Q: The target is a DUF1801 domain-containing protein from an unclassified Modestobacter, possibly just one domain of it: MSAPAPPDEIQQLLAGHPLAVARATLDLRDLLRTAYPELQERVRTGWHSTNHRHPQAGFVCGLFPRDTGVTLVFERGTQLPDPEGLLRGTGRTVRSLEFVAAPTPEAADAVAEFVHQAIALGRRSNLR

The starting design is a 63-residue minibinder: MEKVTKEEFKEDFKEYVDFFDENMDDAPESLKERYKEILKIKDPDELLKELRELMLEWIDLGR

A model of the two together, with the target as the first chain:
Amino acid sequence: MSAPAPPDEIQQLLAGHPLAVARATLDLRDLLRTAYPELQERVRTGWHSTNHRHPQAGFVCGLFPRDTGVTLVFERGTQLPDPEGLLRGTGRTVRSLEFVAAPTPEAADAVAEFVHQAIALGRRSNLR
Amino acid sequence: MEKVTKEEFKEDFKEYVDFFDENMDDAPESLKERYKEILKIKDPDELLKELRELMLEWIDLGR
């Protein structure tokens, strides 16, 4: 069973962010916790983010609250199927999504699918 | 203001350096210069904050 990060750590992470950013971050966090309860959540102080790890797949994604929105980061994002071209980034591995408000239902479905694929990718990599 | 423990700093700093070592060859020269200046910062909390901002700026350059 995954463990959520302590509530006071989440509150401290989001303190000092606009209410809209905090709400968007919490909505994405709730999506991850609800859809993928096996993910282990840590607040990373030096990254100012939440880290979401699968027991078998390792790192899956992170939430990075910012001044005007929250960035959802996939470390191996270039390897995720993205036929609609939703992921942002030009680096060799990392891709991301940006949210300035709570995700629409369509965006929430896309996030859930990217997370599913990130878990599957990590499980395949770790079986070797 | 969030402050890191010594153990958090070691873990986080190593991971930031690994990220930049993997990605910096393709970065614009201005980002490379900022990275060099950021590494001169002595305060661990300020150093990590600046590394985070540089990483996110790098990610934002994607379209």

Where do they meet?

A: The binder's first and third helices face the target's Gly46, Trp47, His48, Phe64 and Val94, flanked by its Arg42, Arg44 and Arg66. Every structure and effect on binding here is a computer prediction, not a measurement. Each variant is compared with the reference, the best design so far.

Q: What do M1S and F19W do? The binder's Met1 has no steady contact, and its helix 1 Phe19 grazes target Val94.

A: The variant scores above the start and becomes the reference. Ser1 still has no steady partner, while Trp19 rests against Val94. The larger ring may fill space better, though neither mutation is tried alone.

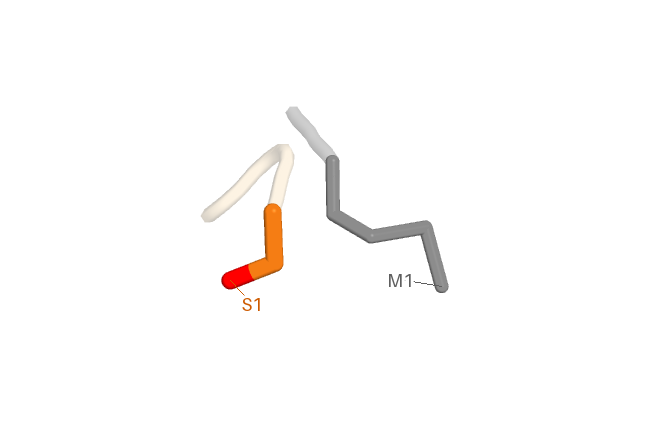
M1S has no target residue near enough to draw; close-ups show old side chains in gray, new ones in orange and target residues in blue. The close-ups each come from a single predicted structure, whose polar contacts are dashed; a bond that most other predictions lack is treated as absent in the text.

Q: And E2M? Glu2, in the binder's opening loop, brushes target Gln12 and Thr45.

A: It ranks about level, so the reference stays. Met2 lies against Thr45, but binder Asp12 loses a hydrogen bond to target Trp47, perhaps cancelling any gain.

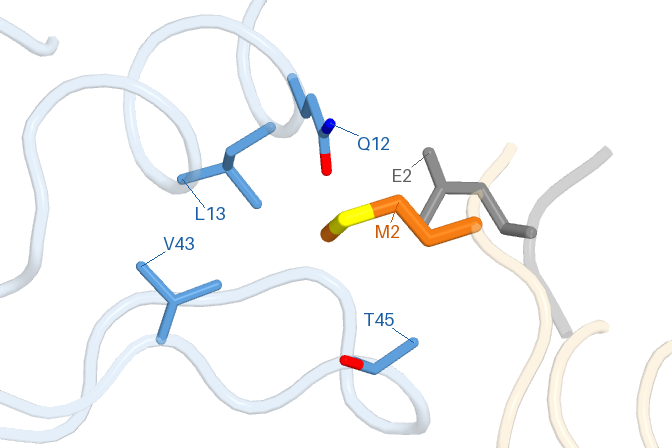
E2M with target Gln12, Leu13, Val43 and Thr45.

Q: How about N23Y with D60Q? Binder Asn23, in helix 1, hydrogen-bonds to target Thr93. Asp60, in helix 3, forms a salt bridge with target Arg66 and a backbone hydrogen bond to Arg88.

A: The score hardly moves, and neither is kept. Tyr23 meets target Glu75, Thr93 and Val94, while Gln60 hydrogen-bonds to Arg66, Thr71 and Glu98. These contacts may simply replace the old ones.

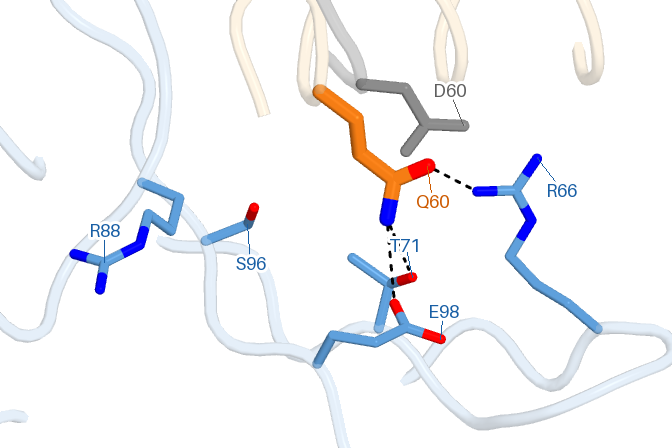
D60Q with target Arg66, Thr71, Arg88, Ser96 and Glu98.

Q: What about R52L? The binder's Arg52, in helix 3, lies against target His48 and hydrogen-bonds to the backbone of Trp47, His48 and Pro65.

A: It scores far below the reference. Leu52 touches target Trp47, His48 and Phe64, but its side chain cannot donate hydrogen bonds. Nonpolar contact apparently cannot replace arginine's hold on the backbone.

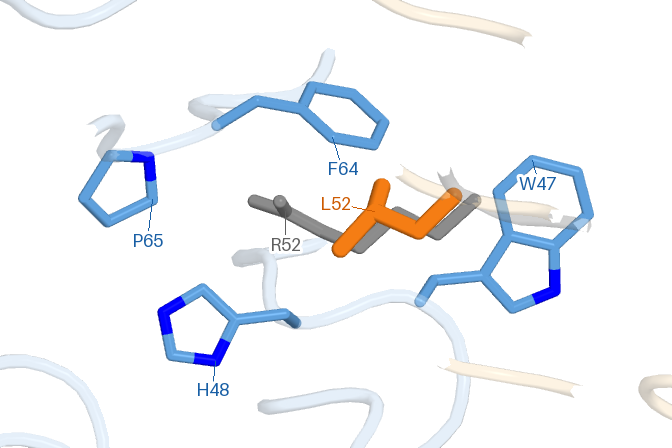
R52L with target Trp47, His48, Phe64 and Pro65.

Q: And L61M with R63F? Both positions, at the binder's tail, only skim target Thr90.

A: This pair ranks lower. Met61 remains peripheral, while binder Gly62 and Phe63 gain backbone hydrogen bonds to the target loop holding Thr90 and Gly91. The contacts do not explain the drop.

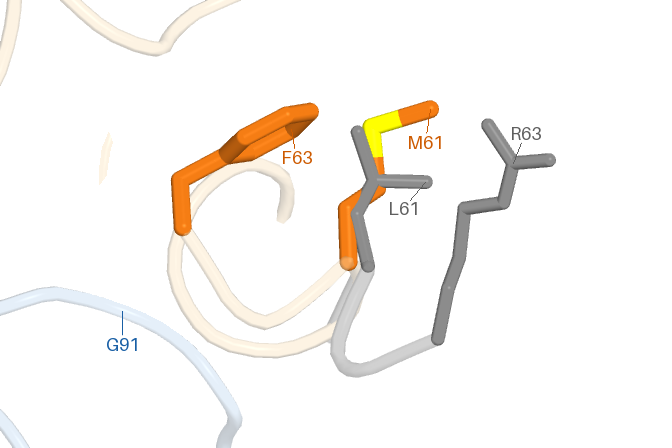
R63F and L61M near target Gly91, with the old binder laid onto the new pose.

Q: What does D60Y do to the binder aspartate that contacts target Arg66 and Arg88?

A: The variant ranks far lower. Tyr60 leans on target Arg88 and Glu98 without the salt bridge. Binder Glu11 also loses its bridge to target Arg44, and Asn23 its bond to Thr93, so the bulky ring may shift the whole binder.

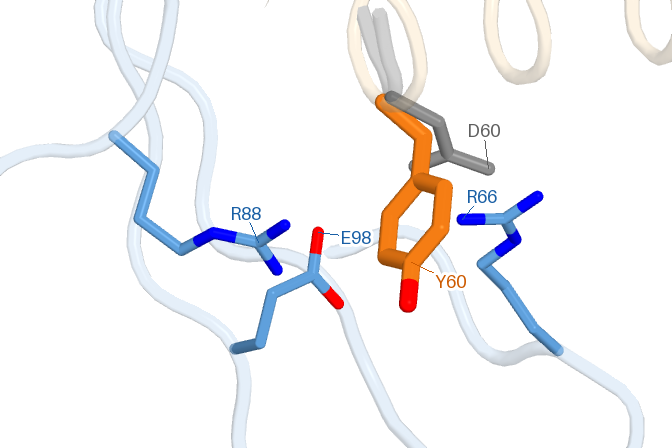
D60Y with target Arg66, Arg88 and Glu98.

Q: How do E15V and G62L fare? Binder Glu15, in helix 1, pairs with target Arg44 and touches Trp47. Gly62, ending helix 3, grazes target Arg88, Gly89 and Thr90.

A: They score far below the reference, with no reliable placement on the target. Losing the charge pair or adding bulk at the tail could each be responsible.

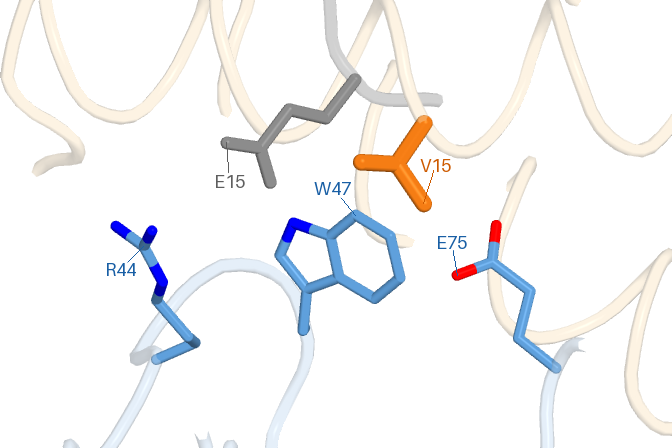
E15V with target Arg44, Trp47 and Glu75.

Q: What about E2R with E22I? Binder Glu2 brushes target Gln12 and Thr45, and Glu22, in helix 1, brushes Arg92.

A: The pair ranks higher and is carried forward. Arg2 lies along Gln12 and Thr45, hydrogen-bonding to the latter, while Ile22 remains marginal. Binder Trp19 gains contact with target Trp47, though Asp12 loses its bond there. Arginine's reach may help, but its share is not isolated.

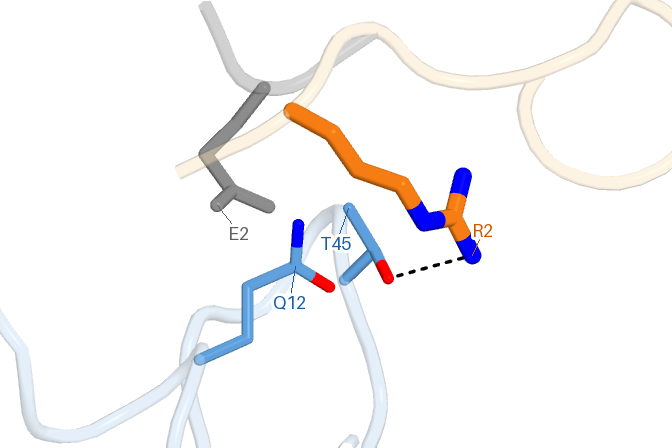
E2R with target Gln12 and Thr45.

Q: And E15D, shortening the binder acid that meets target Arg44 and Trp47?

A: It scores above the reference and replaces it. Asp15 keeps both contacts, and binder Asp12 gains a backbone hydrogen bond to Trp47. The shorter acid may let helix 1 settle more closely while preserving the salt bridge.

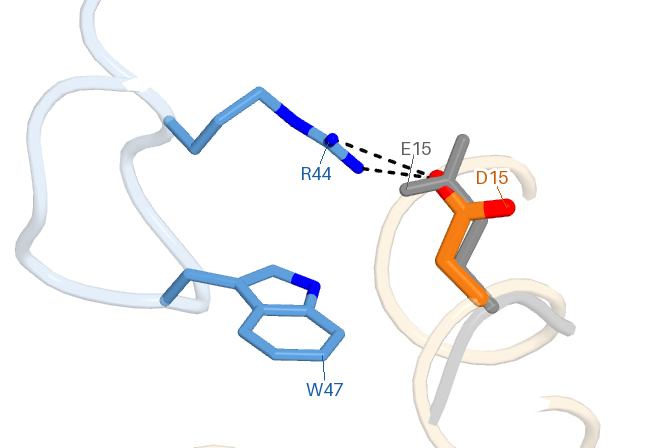
E15D with target Arg44 and Trp47.

Q: What happens with E11Q and I59T? Binder Glu11, in helix 1, pairs with target Arg42 and touches Arg44. Ile59, in helix 3, rests on target Val73 and Val94.

A: The variant ranks lower. Gln11 only skims Arg44, and Thr59 only skims target Gly89, Val94 and Ser96. A salt bridge and a hydrophobic contact fade together, and either could matter.

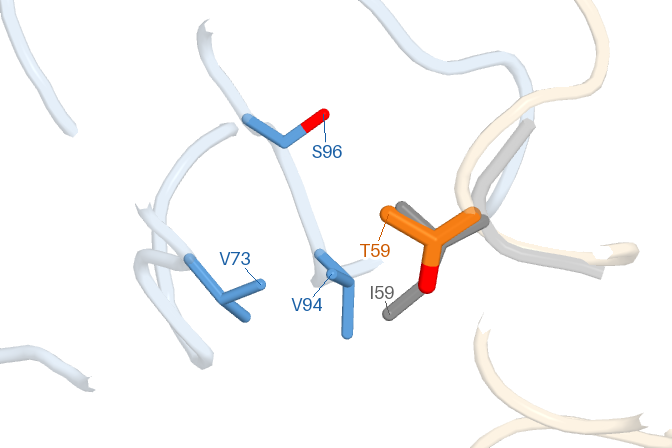
I59T with target Val73, Val94 and Ser96.

Q: And R52E, at the binder arginine bonded to the backbone of target Trp47, His48 and Pro65?

A: It falls far below the reference, and its docking is uncertain. Glutamate probably suits this spot poorly because it offers acceptors where the backbone carbonyls need donors.

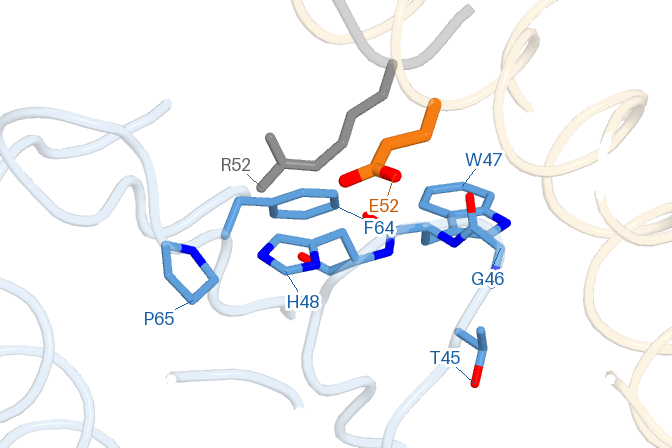
R52E with target Gly46, Trp47, His48, Phe64 and Pro65.

Q: How about N23L with D60Y? Binder Asn23 bonds to target Thr93, and Asp60 pairs with Arg66.

A: Together they rank far lower, with no dependable binding arrangement. D60Y has already scored poorly alone, so the cost of Leu23 is unclear.

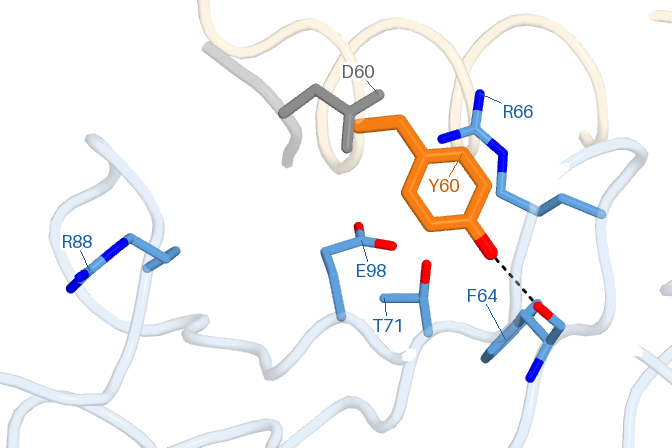
D60Y with target Phe64, Arg66, Thr71, Arg88 and Glu98.

Q: What of D12V with D15F? Both binder aspartates, in helix 1, pair with target Arg44 and touch Trp47. Asp12 also hydrogen-bonds to Trp47 and the backbone of Gly46.

A: The variant scores far below the reference and cannot be placed with confidence. Two nonpolar replacements probably leave Arg44 without its charged partners.

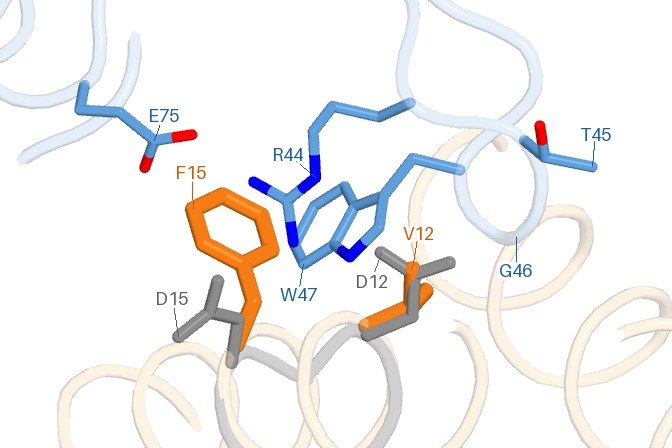
D12V and D15F with target Arg44, Gly46 and Trp47, the variant laid onto the earlier design's pose.

Q: And S1M with L48V? Binder Ser1 now hydrogen-bonds to target His48, and Leu48, in helix 3, covers target Gly46.

A: This ranks far lower, leaving the docking in doubt. Valine is shorter and less favorable in helices, so it may uncover Gly46 or unsettle the binder. Losing serine's bond could also contribute.

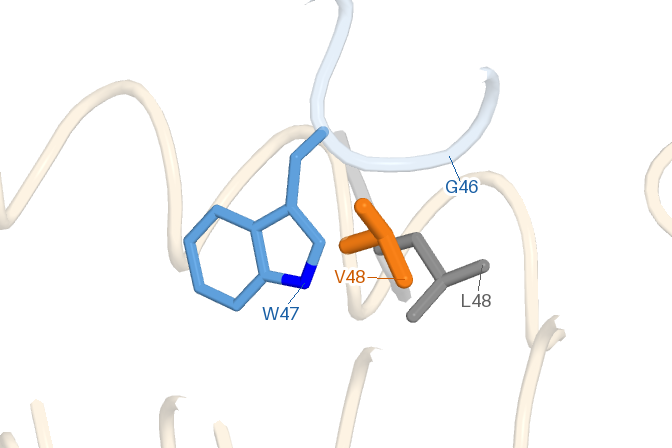
L48V with target Gly46 and Trp47.

Q: What do Y16R and I22T do? Binder Tyr16, in helix 1, bonds to the backbone of target Gly46 and lies against Gly46 and Trp47. Ile22 grazes target Arg92.

A: They score far below the reference. Arg16 keeps the hydrogen bond and touches Trp47, but binder residues 12 and 16 both stop nestling against Gly46. Thr22 stays peripheral. The ring's shape may matter, although the mutations are not separated.

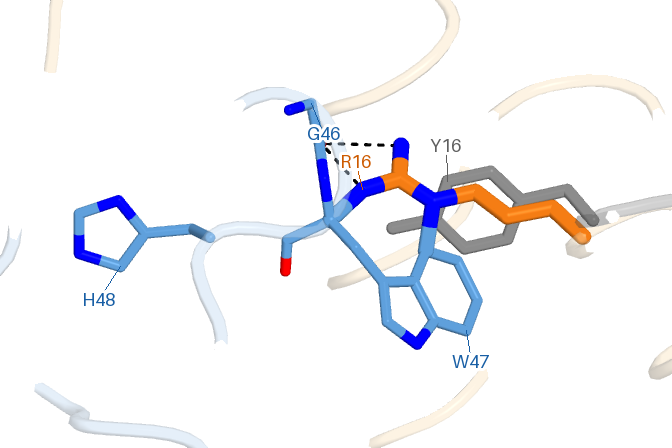
Y16R with target Gly46, Trp47 and His48.

Q: What about D12Q alone? Binder Asp12 pairs with target Arg44 and bonds to Gly46 and Trp47.

A: It ranks far lower. The binder's Gln12 still hydrogen-bonds to Gly46 and Trp47, but the salt bridge disappears and binder Tyr16 loses its snug contact with Gly46. This position seems to need aspartate's charge, its compactness or both.

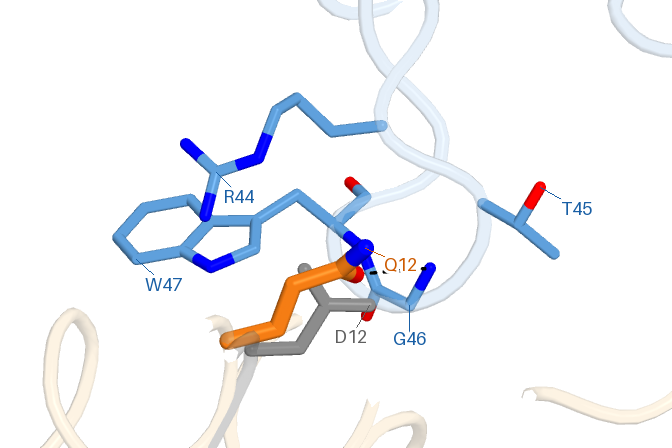
D12Q with target Arg44, Thr45, Gly46 and Trp47.

Q: And I22K with R52Q? Binder Ile22 brushes target Arg92, while Arg52 grips the backbone of Trp47, His48 and Pro65.

A: The pair scores below the reference. Lys22 stays marginal, and Gln52 only grazes target Trp47, His48 and Phe64. Binder Arg63 gains bonds to target Ser96 and Glu98, but these apparently do not offset the lost backbone grip.

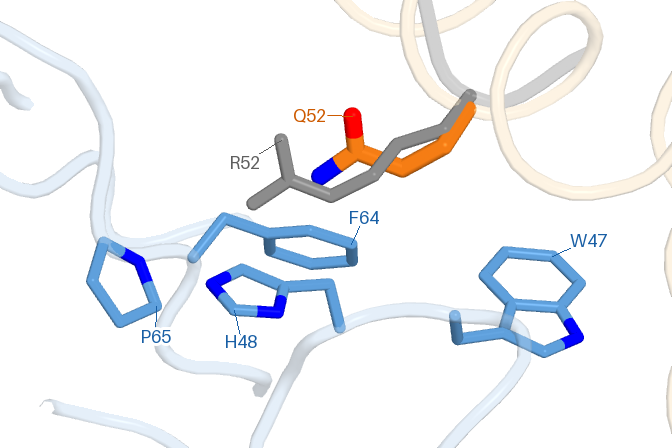
R52Q with target Trp47, His48, Phe64 and Pro65.

Q: How does D60Y fare on the current reference, where binder Asp60 pairs with target Arg66?

A: It ranks lower, though less sharply than before. Tyr60 hydrogen-bonds to target Arg66, Thr71 and Glu98. Glutamine reached the same partners in a variant that held level, so the ring's bulk may matter more than the lost charge.

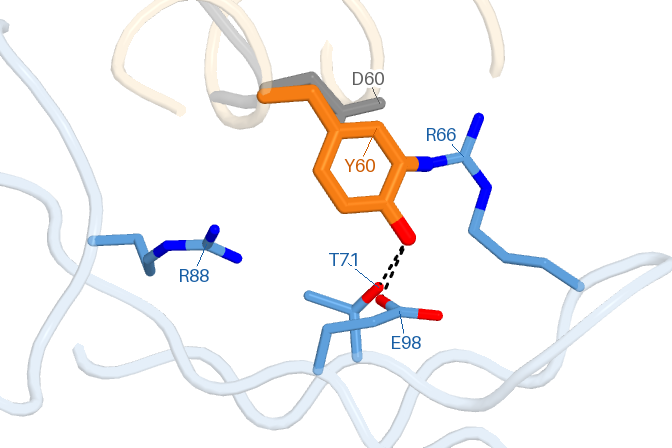
D60Y with target Arg66, Thr71, Arg88 and Glu98.

Q: And R52Y with D60Y? Binder Arg52 holds the target backbone at Trp47, His48 and Pro65, and Asp60 pairs with Arg66.

A: This scores far below the reference, with no trustworthy docking. Tyrosine probably cannot reproduce arginine's hydrogen bonds, and D60Y is already unfavorable alone.

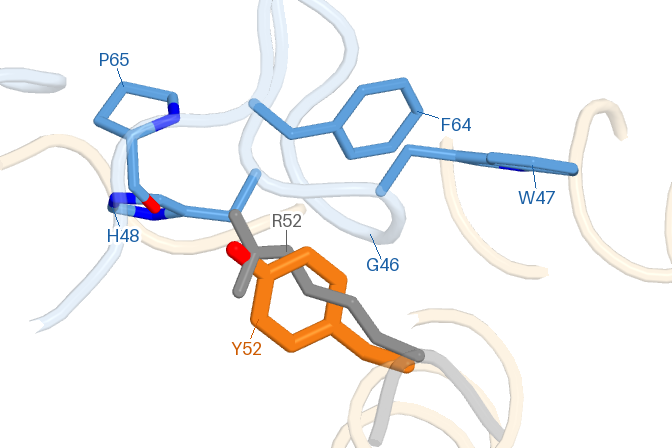
R52Y with target Trp47, His48, Phe64 and Pro65, the variant laid onto the earlier design's pose.

Q: Which design comes out best?

A: The one carrying M1S, E2R, E15D, F19W and E22I. It ranks far higher than the start, with a confidently predicted interface: SRKVTKEEFKEDFKDYVDWFDINMDDAPESLKERYKEILKIKDPDELLKELRELMLEWIDLGR

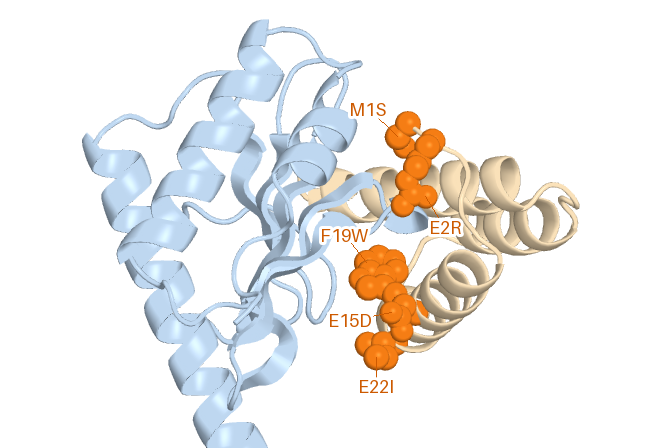
The whole final complex, with the target pale blue, the binder pale orange and side chains that differ from the start as orange spheres.

Q: What does this target want from a binder?

A: The predictions favor acids facing the target's arginines: binder Asp12 and Asp15 at Arg44, Glu11 at Arg42, and Asp60 at Arg66, where glutamine may also serve. They favor arginine at binder position 52, bonding to the backbone of target Trp47, His48 and Pro65.

The modelled hydrophobic contact comes from binder Tyr16, Trp19, Leu48, Met55, Leu56 and Ile59, spread over target Gly46, Trp47, Phe64, Val73 and Val94. Binder Arg2 adds a hold on target Thr45. Support for these positions comes from paired mutations or contacts alone.

The predictions argue against replacing binder Arg52, stripping the acids from helix 1 or putting tyrosine at position 60, and more tentatively against shrinking Leu48 or Ile59. New contacts tend not to pay when they displace well-matched ones.